Student: The target is the polymer-forming cytoskeletal protein from Actinomycetes: MRTENGKIENRTTLTEYLQLHGMWVGDCTVTHGAHLQLHGTITGDLTVGKGSTATVHGMVSGHLTAIGRVEVAGMVVGRATGGGLTVARGAHVGR

The starting nanobody is: QVQLVESGGGLVQPGGSLRLSCVASGFTFSNTLDNWFRQAPGKEREFVAGVYSIGGYTYYADSVKGRFTVSRDDAKNTVYLQMNSLKPEDTGVYYCKRLSFGSGESLWGQGTQVTVSS

Backbone model:
């Protein structure tokens, strides 16, 4: 399992297991069966593809699209959609 | 240089209360996301609670919801975790973590031990 406390720039896709406590700058697509544990923030949109997964205990500043399984316990500032989406009680999702 | 120092841990009976503090020093004017995590021996760190600097939004792990309250005092650069109705399963080292939106980096405190035992 890889843990990142710093800033990630100039990437648009995640194809491995990542526990992120820092900041992903821009949009993030989780694909190829990867998993994102988000405790930090994504400044753009988050898309989780089929077969991939994520947990959102931090913040997504843009929109969330959950084709794969995504549990949101933190905050999504934009819209959260998709058939894989689970929103925990007390999570903050915008409209 | 920014540092986080936790305090307030200790030994408490089940049903008791503790208040943890996380004092930040060397700060800049930046929005932050602050979290509490805990770790029992031999286990991975577990998310407990979070608070955003803007809006004061808080969020909690299901296992602590209704029992723990996270808060901030910006004048003192301090984040608190009020822990009520403590259970043995709450035992562990509690860490605070701060993500500064300006730097895009998270920093961790050294941890404070909480032991809930009868």
């Amino acid at each position: 399992m890889r843990t990142e406390n710093g800033k990630i720039e100039n990437r648009t896709t995640l194809t491995e297991y990542l526990q992120l406590h820092g900041m992903w700058v821009g949009d993030c697509t989780v694909t190829h069966g990867a998993h994102l544990q988000l405790h930090g923030t994504i400044t753009g949109d988050l898309t989780v593809g089929k077969g991939s997964t994520a947990t959102v205990h931090g913040m997504v500043s843009g929109h969330l699209t959950a084709i794969g399984r995504v549990e949101v316990a933190g905050m999504v500032v934009g819209r959260a959609t998709g058939g894989g989406l689970t929103v925990a009680r007390g999570a903050h999702v915008g409209r | 240089q920014v540092q986080l120092v936790e305090s307030g841990g200790g030994l408490v009976q089940p049903g008791g209360s503790l208040r943890l503090s996380c004092v930040a020093s060397g700060f800049t004017f930046s929005n932050t996301l602050d979290n509490w995590f805990r770790q029992a021996p031999g286990k991975e760190r577990e998310f407990v609670a979070g608070v955003y600097s803007i809006g004061g939004y808080t969020y909690y792990a299901d296992s602590v919801k209704g029992r723990f309250t996270v808060s901030r005092d910006d004048a003192k650069n301090t984040v608190y975790l009020q822990m009520n109705s403590l259970k043995p399963e709450d035992t562990g080292v509690y860490y605070c973590k701060r993500l500064s939106f300006g730097s895009g980096e998270s920093l961790w405190g050294q941890g404070t031990q909480v032991t809930v035992s009868s």

Tutor: Every structure and binding outcome here is predicted rather than measured.

Student: Numbering sequentially along each chain, the first trial is G102T/G104Y in the binder's CDR3. What happens?

Tutor: The pair is predicted to weaken binding, so the starting design stays the baseline. Binder G102 has no steady contact, while G104 makes a backbone-to-backbone hydrogen bond with target M23. The variant has no reliable placement on the target. Glycine may permit a backbone shape this loop needs, but neither substitution can be blamed alone.

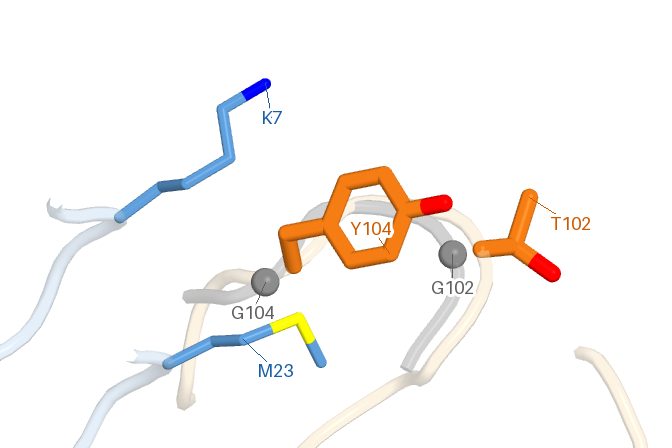
G102T/G104Y near target K7 and M23, with old side chains gray, new ones orange and target residues blue. Dashes in these pictures mark polar contacts in a single prediction; only those that persist from model to model count as bonds in the text.

Student: What about L33Q/Y57F, in CDR1 and CDR2?

Tutor: This is predicted to strengthen binding and becomes the baseline. Binder L33 rests against target G40 and G58. Glutamine still meets G40 and adds hydrogen bonds to target T41 and the backbone of H39 and G40. Binder F57 touches target M75 and H92, as the tyrosine does. An amide pairing with exposed backbone is a plausible source of the gain, though the substitutions are not tested separately.

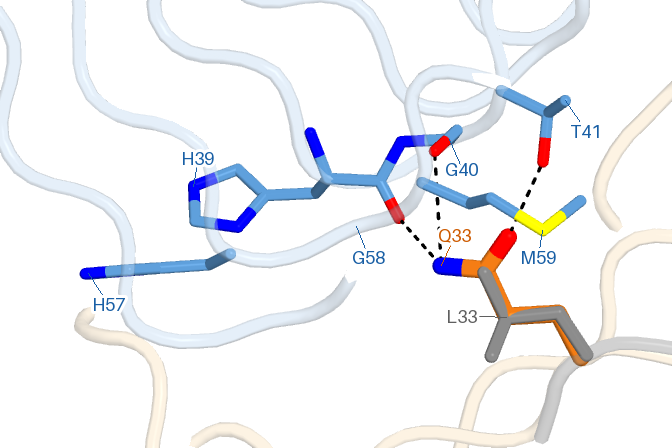
L33Q beside target H39, G40, T41 and G58.

Student: And Y52I/S103T?

Tutor: Both are carried forward, as together they are predicted to strengthen binding. In CDR2, isoleucine gives up the tyrosine's hydrogen bonds to the backbone of target G58 and M59 but stays against M59 and M75, whose flexible, nonpolar side chains suit it. Binder position 103, in CDR3, only grazes target K7 either way. The contacts do not readily explain the gain.

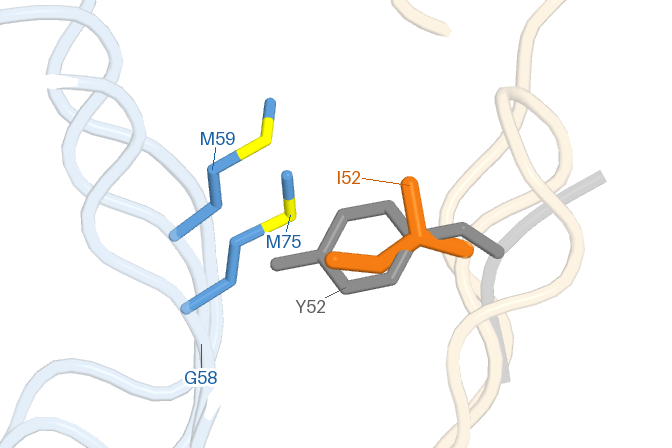
Y52I with target G58, M59 and M75.

Student: How does Y59N fare in CDR2?

Tutor: It is predicted to weaken binding and is dropped. Asparagine keeps the hydrogen bond to the backbone of target H57 and the contact with G74, but loses the ring's packing against H57 and G58. Binder K97 also loses its bond to the target's H39 backbone. The broad ring probably supplies something a hydrogen bond alone cannot.

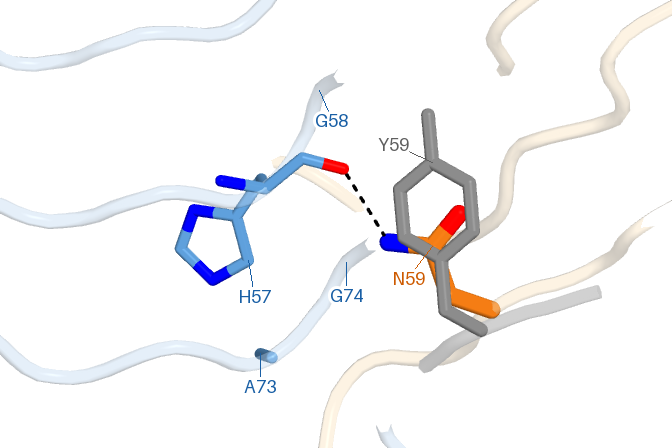
Y59N with target H57, G58, A73 and G74.

Student: What comes of N35Y/I52L?

Tutor: Binding is predicted to weaken greatly, and the baseline stands. Binder N35, in CDR1, only brushes target H39 and H57, while I52 lies against target M59 and M75. No dependable complex emerges for the variant. Tyrosine may crowd the interface, or leucine may fit the methionines poorly.

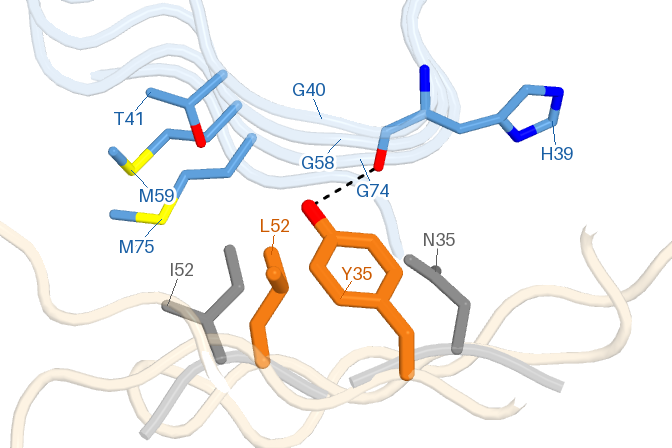
N35Y/I52L among target H39, G40, M59 and M75.

Student: What does K97L do in CDR3?

Tutor: It is predicted to weaken binding sharply. Binder K97 lies along target H21, hydrogen bonding to it and to the backbone of H39. Leucine's side chain can make neither bond, which may be why this variant finds no convincing position.

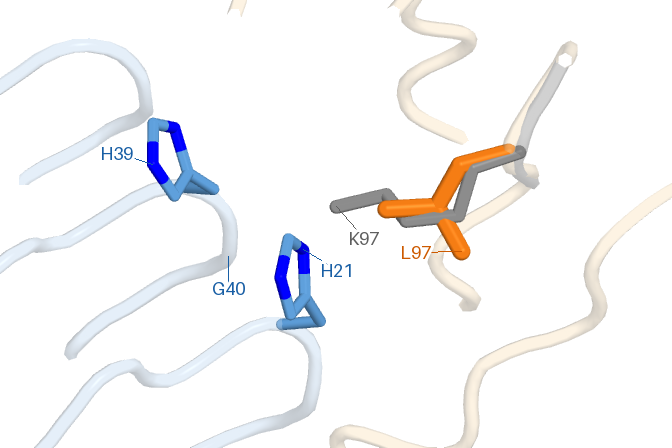
K97L laid onto the earlier design's pose, with target H21, H39 and G40.

Student: And F101K, in the same loop?

Tutor: This too is predicted to weaken binding greatly. The binder's phenylalanine sits against target T41 and M59, whereas the lysine variant cannot be placed with confidence. A flexible, charged side chain is probably a poor replacement for a ring beside methionine.

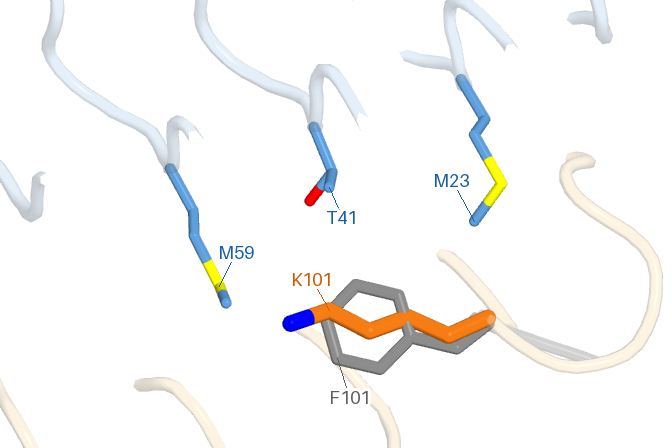
F101K near target M23, T41 and M59.

Student: What about I52S?

Tutor: Serine is predicted to weaken binding by a wide margin, so isoleucine stays. The packing against target M59 and M75 gives way to an uncertain arrangement. This single substitution suggests that binder position 52 needs more nonpolar bulk than serine offers.

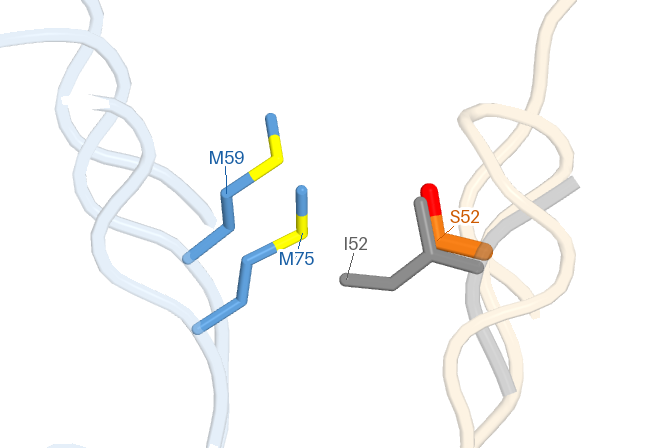
I52S beside target M59 and M75.

Student: How does G104L/S106F turn out?

Tutor: It is predicted to weaken binding severely. In the baseline, binder G104 and S106 pair their backbones with target M23 and N5, respectively. S106 also nestles against target H21 and bonds to its backbone. The variant has no trustworthy pose, perhaps because bulky side chains prevent so close an approach.

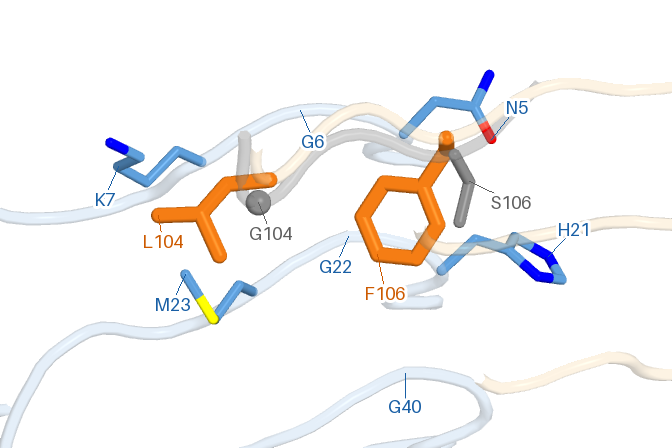
G104L/S106F laid onto the earlier design's pose, with target N5, H21 and M23.

Student: And E105R, between those positions?

Tutor: The charge reversal is predicted to weaken binding and is not kept. Both side chains lie against target G6, so the contacts leave the result unexplained. Repulsion from nearby target K7 is one possibility.

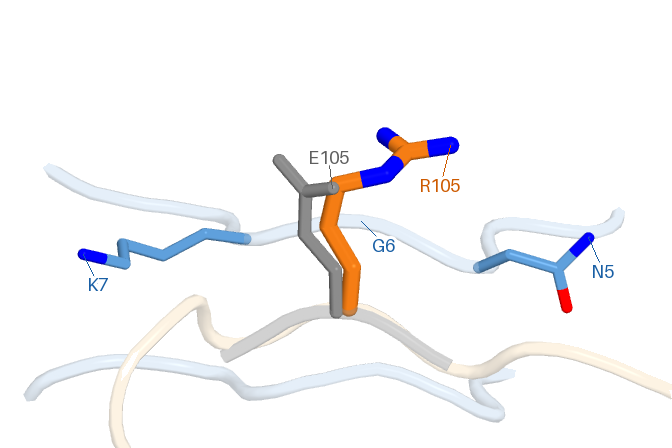
E105R with target N5, G6 and K7.

Student: What happens with K97Y/G104L?

Tutor: Binding is predicted to weaken greatly. The pair removes the lysine that bonds to target H21 and H39, along with the glycine that pairs with target M23, and no reliable complex results. Lost polar contacts, crowding or both could be responsible.

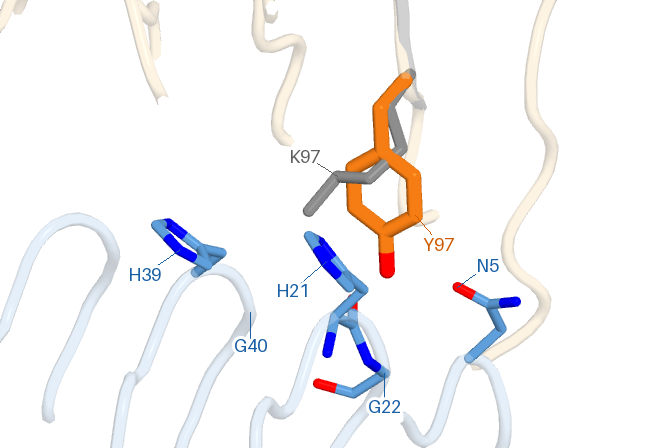
K97Y laid onto the earlier design's pose, near target H21, H39 and G40.

Student: And I52F/T103A?

Tutor: That trial is predicted to weaken binding sharply. Binder I52 meets target M59 and M75, T103 merely skims target K7, and the variant's placement is uncertain. Ring size alone is an unconvincing explanation, since tyrosine fits at position 52 in the starting design. The alanine may contribute too.

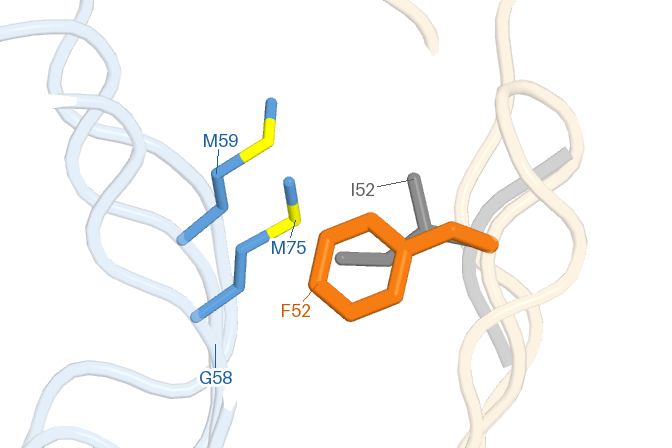
I52F laid onto the earlier design's pose, with target G58, M59 and M75.

Student: What does S106E do?

Tutor: On its own, it is predicted to weaken binding greatly. Serine's close hydrogen bonding with target N5 and H21 is replaced by no clear binding mode. Glutamate may be too long for that space, or its charge too costly to bury.

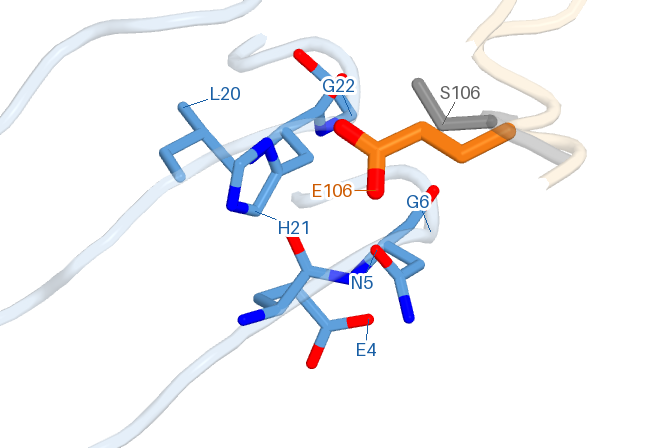
S106E laid onto the earlier design's pose, near target E4, N5 and H21.

Student: How about T58V/S106N?

Tutor: This pair is also predicted to weaken binding severely. Binder position 58, in CDR2, makes only glancing contact near target G90 either way. Binder N106 still touches target H21 but loses the backbone bonds to N5 and H21. The binder shifts, and its Q33, K97 and G104 lose bonds to target G40, H21 and M23, respectively. Together with S106E, this suggests that serine helps hold the loop in register.

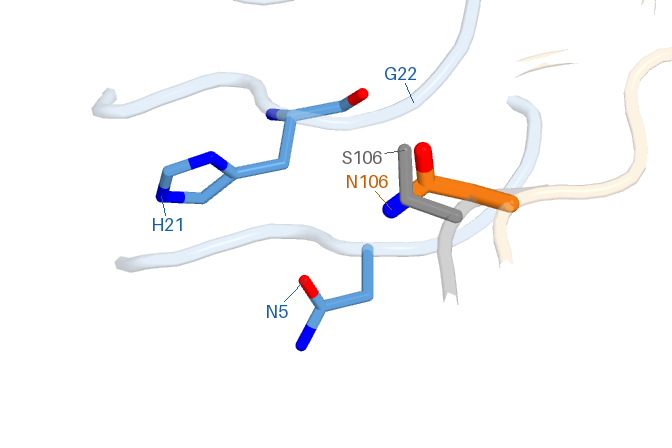
S106N with target N5, H21 and G22.

Student: What is the outcome of K97N?

Tutor: Predicted binding is about unchanged, and the baseline keeps lysine. The binder adopts a different pose, however, with N97 grazing target M75 instead of bonding to H21 and H39. The tie therefore does not show that asparagine can do lysine's job.

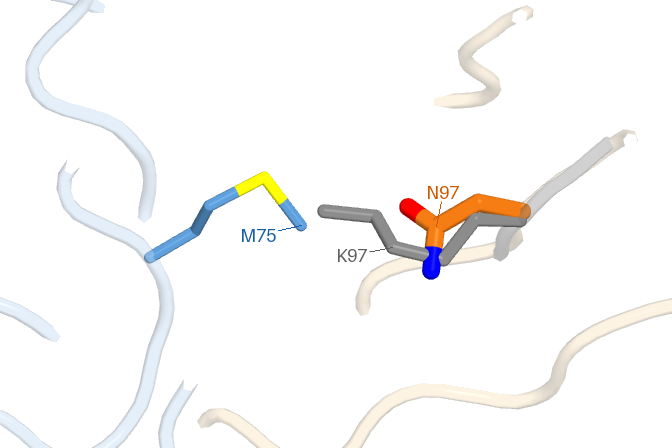
K97N near target M75, with the old binder laid onto the new pose.

Student: And G55I, in CDR2?

Tutor: It is predicted to strengthen binding and joins the baseline. Glycine has no steady contact here, whereas isoleucine reaches target M75. Covering more of that methionine with nonpolar surface probably accounts for the gain.

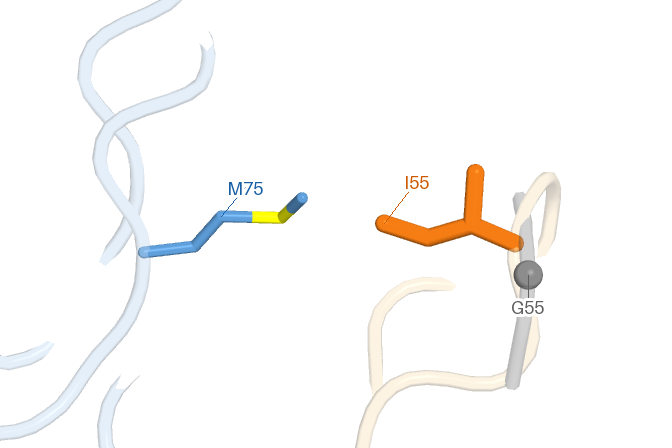
G55I beside target M75.

Student: What comes of I52L/F57H?

Tutor: Binding is predicted to weaken greatly, so neither is kept. Leucine still meets target M59 and M75. Histidine keeps the phenylalanine's contacts with target M75 and H92 but loses G74 and A91. The smaller, more polar ring may cover this patch less well, though I52L appears in both this trial and the N35Y one and could also be at fault.

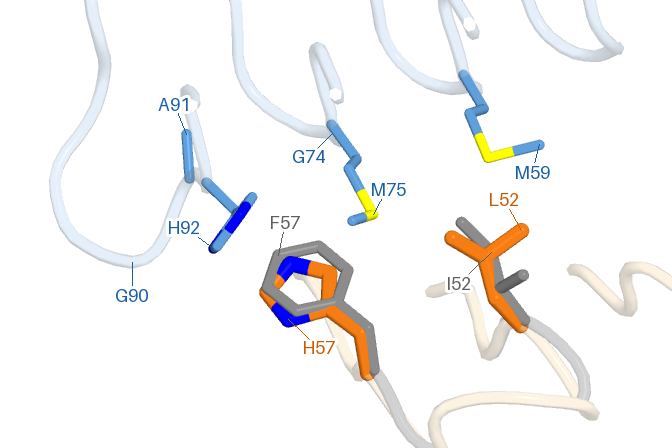
I52L/F57H with target M59, G74, M75, A91 and H92.

Student: How does I55Y fare?

Tutor: Tyrosine is predicted to strengthen binding, giving a new baseline. Where isoleucine touches only target M75, the ring spans M59, M75 and V77. That wider hydrophobic coverage seems to outweigh the loss of binder F101's contact with target T41.

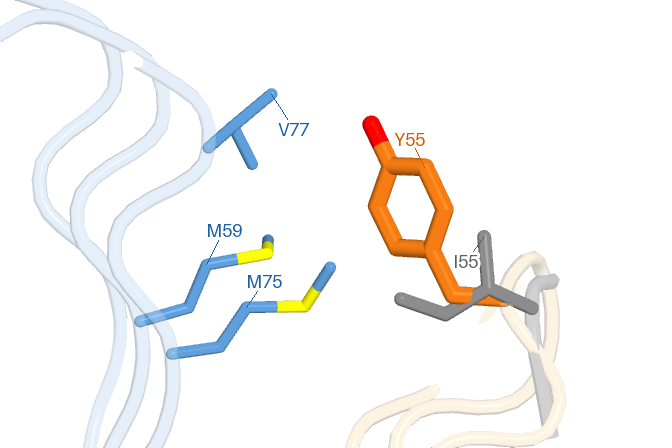
I55Y with target M59, M75 and V77.

Student: And E105S?

Tutor: It is predicted to leave binding much the same, so glutamate stays. Glutamate rests on target G6, while serine only brushes N5, G6 and K7. That packing appears dispensable, so the earlier E105R result may reflect arginine's charge or size more than the loss of glutamate.

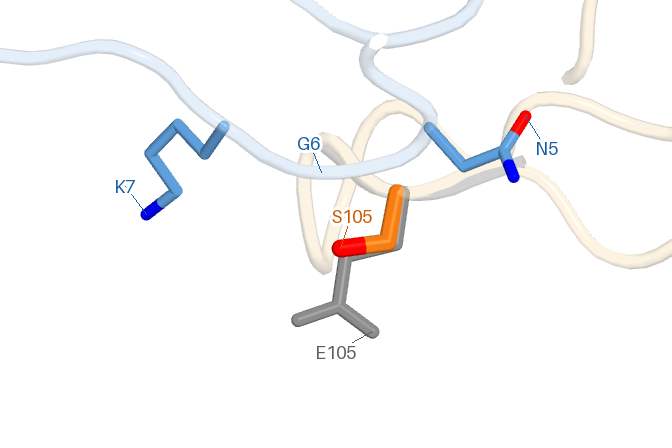
E105S near target N5, G6 and K7.

Student: Which design is best overall?

Tutor: The one carrying L33Q/Y52I/G55Y/Y57F/S103T, which has a confidently modelled interface and is predicted to bind far more strongly than the start: QVQLVESGGGLVQPGGSLRLSCVASGFTFSNTQDNWFRQAPGKEREFVAGVISIYGFTYYADSVKGRFTVSRDDAKNTVYLQMNSLKPEDTGVYYCKRLSFGTGESLWGQGTQVTVSS

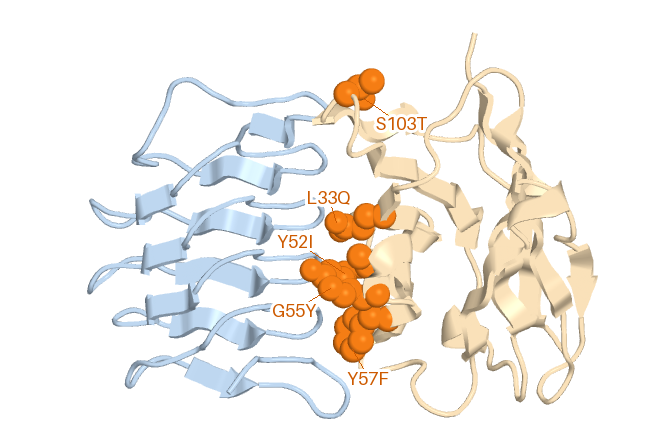
The final complex, with the target pale blue, the binder pale orange and side chains that differ from the start as orange spheres.

Student: What does this target want from a binder?

Tutor: The predictions favor nonpolar and aromatic cover over the target's methionines. Binder I52, Y55 and F57 surround target M75, while binder F101 lies across target M23 and M59. Rings also meet the target's histidines, with binder F37 and W108 at H21, and binder F47 and Y59 at H57.

They also favor polar partners for exposed target backbone: binder Q33 and K97 near target H39, and small residues, G104 and S106, where CDR3 pairs with target N5, K7 and M23. Binder position 105 accepts glutamate or serine.

They disfavor serine at binder position 52, asparagine at 59, leucine at 97, lysine at 101, arginine at 105 and larger side chains at 106. Bulk at 104, and leucine or phenylalanine at 52, also look risky, though that evidence comes only from paired substitutions.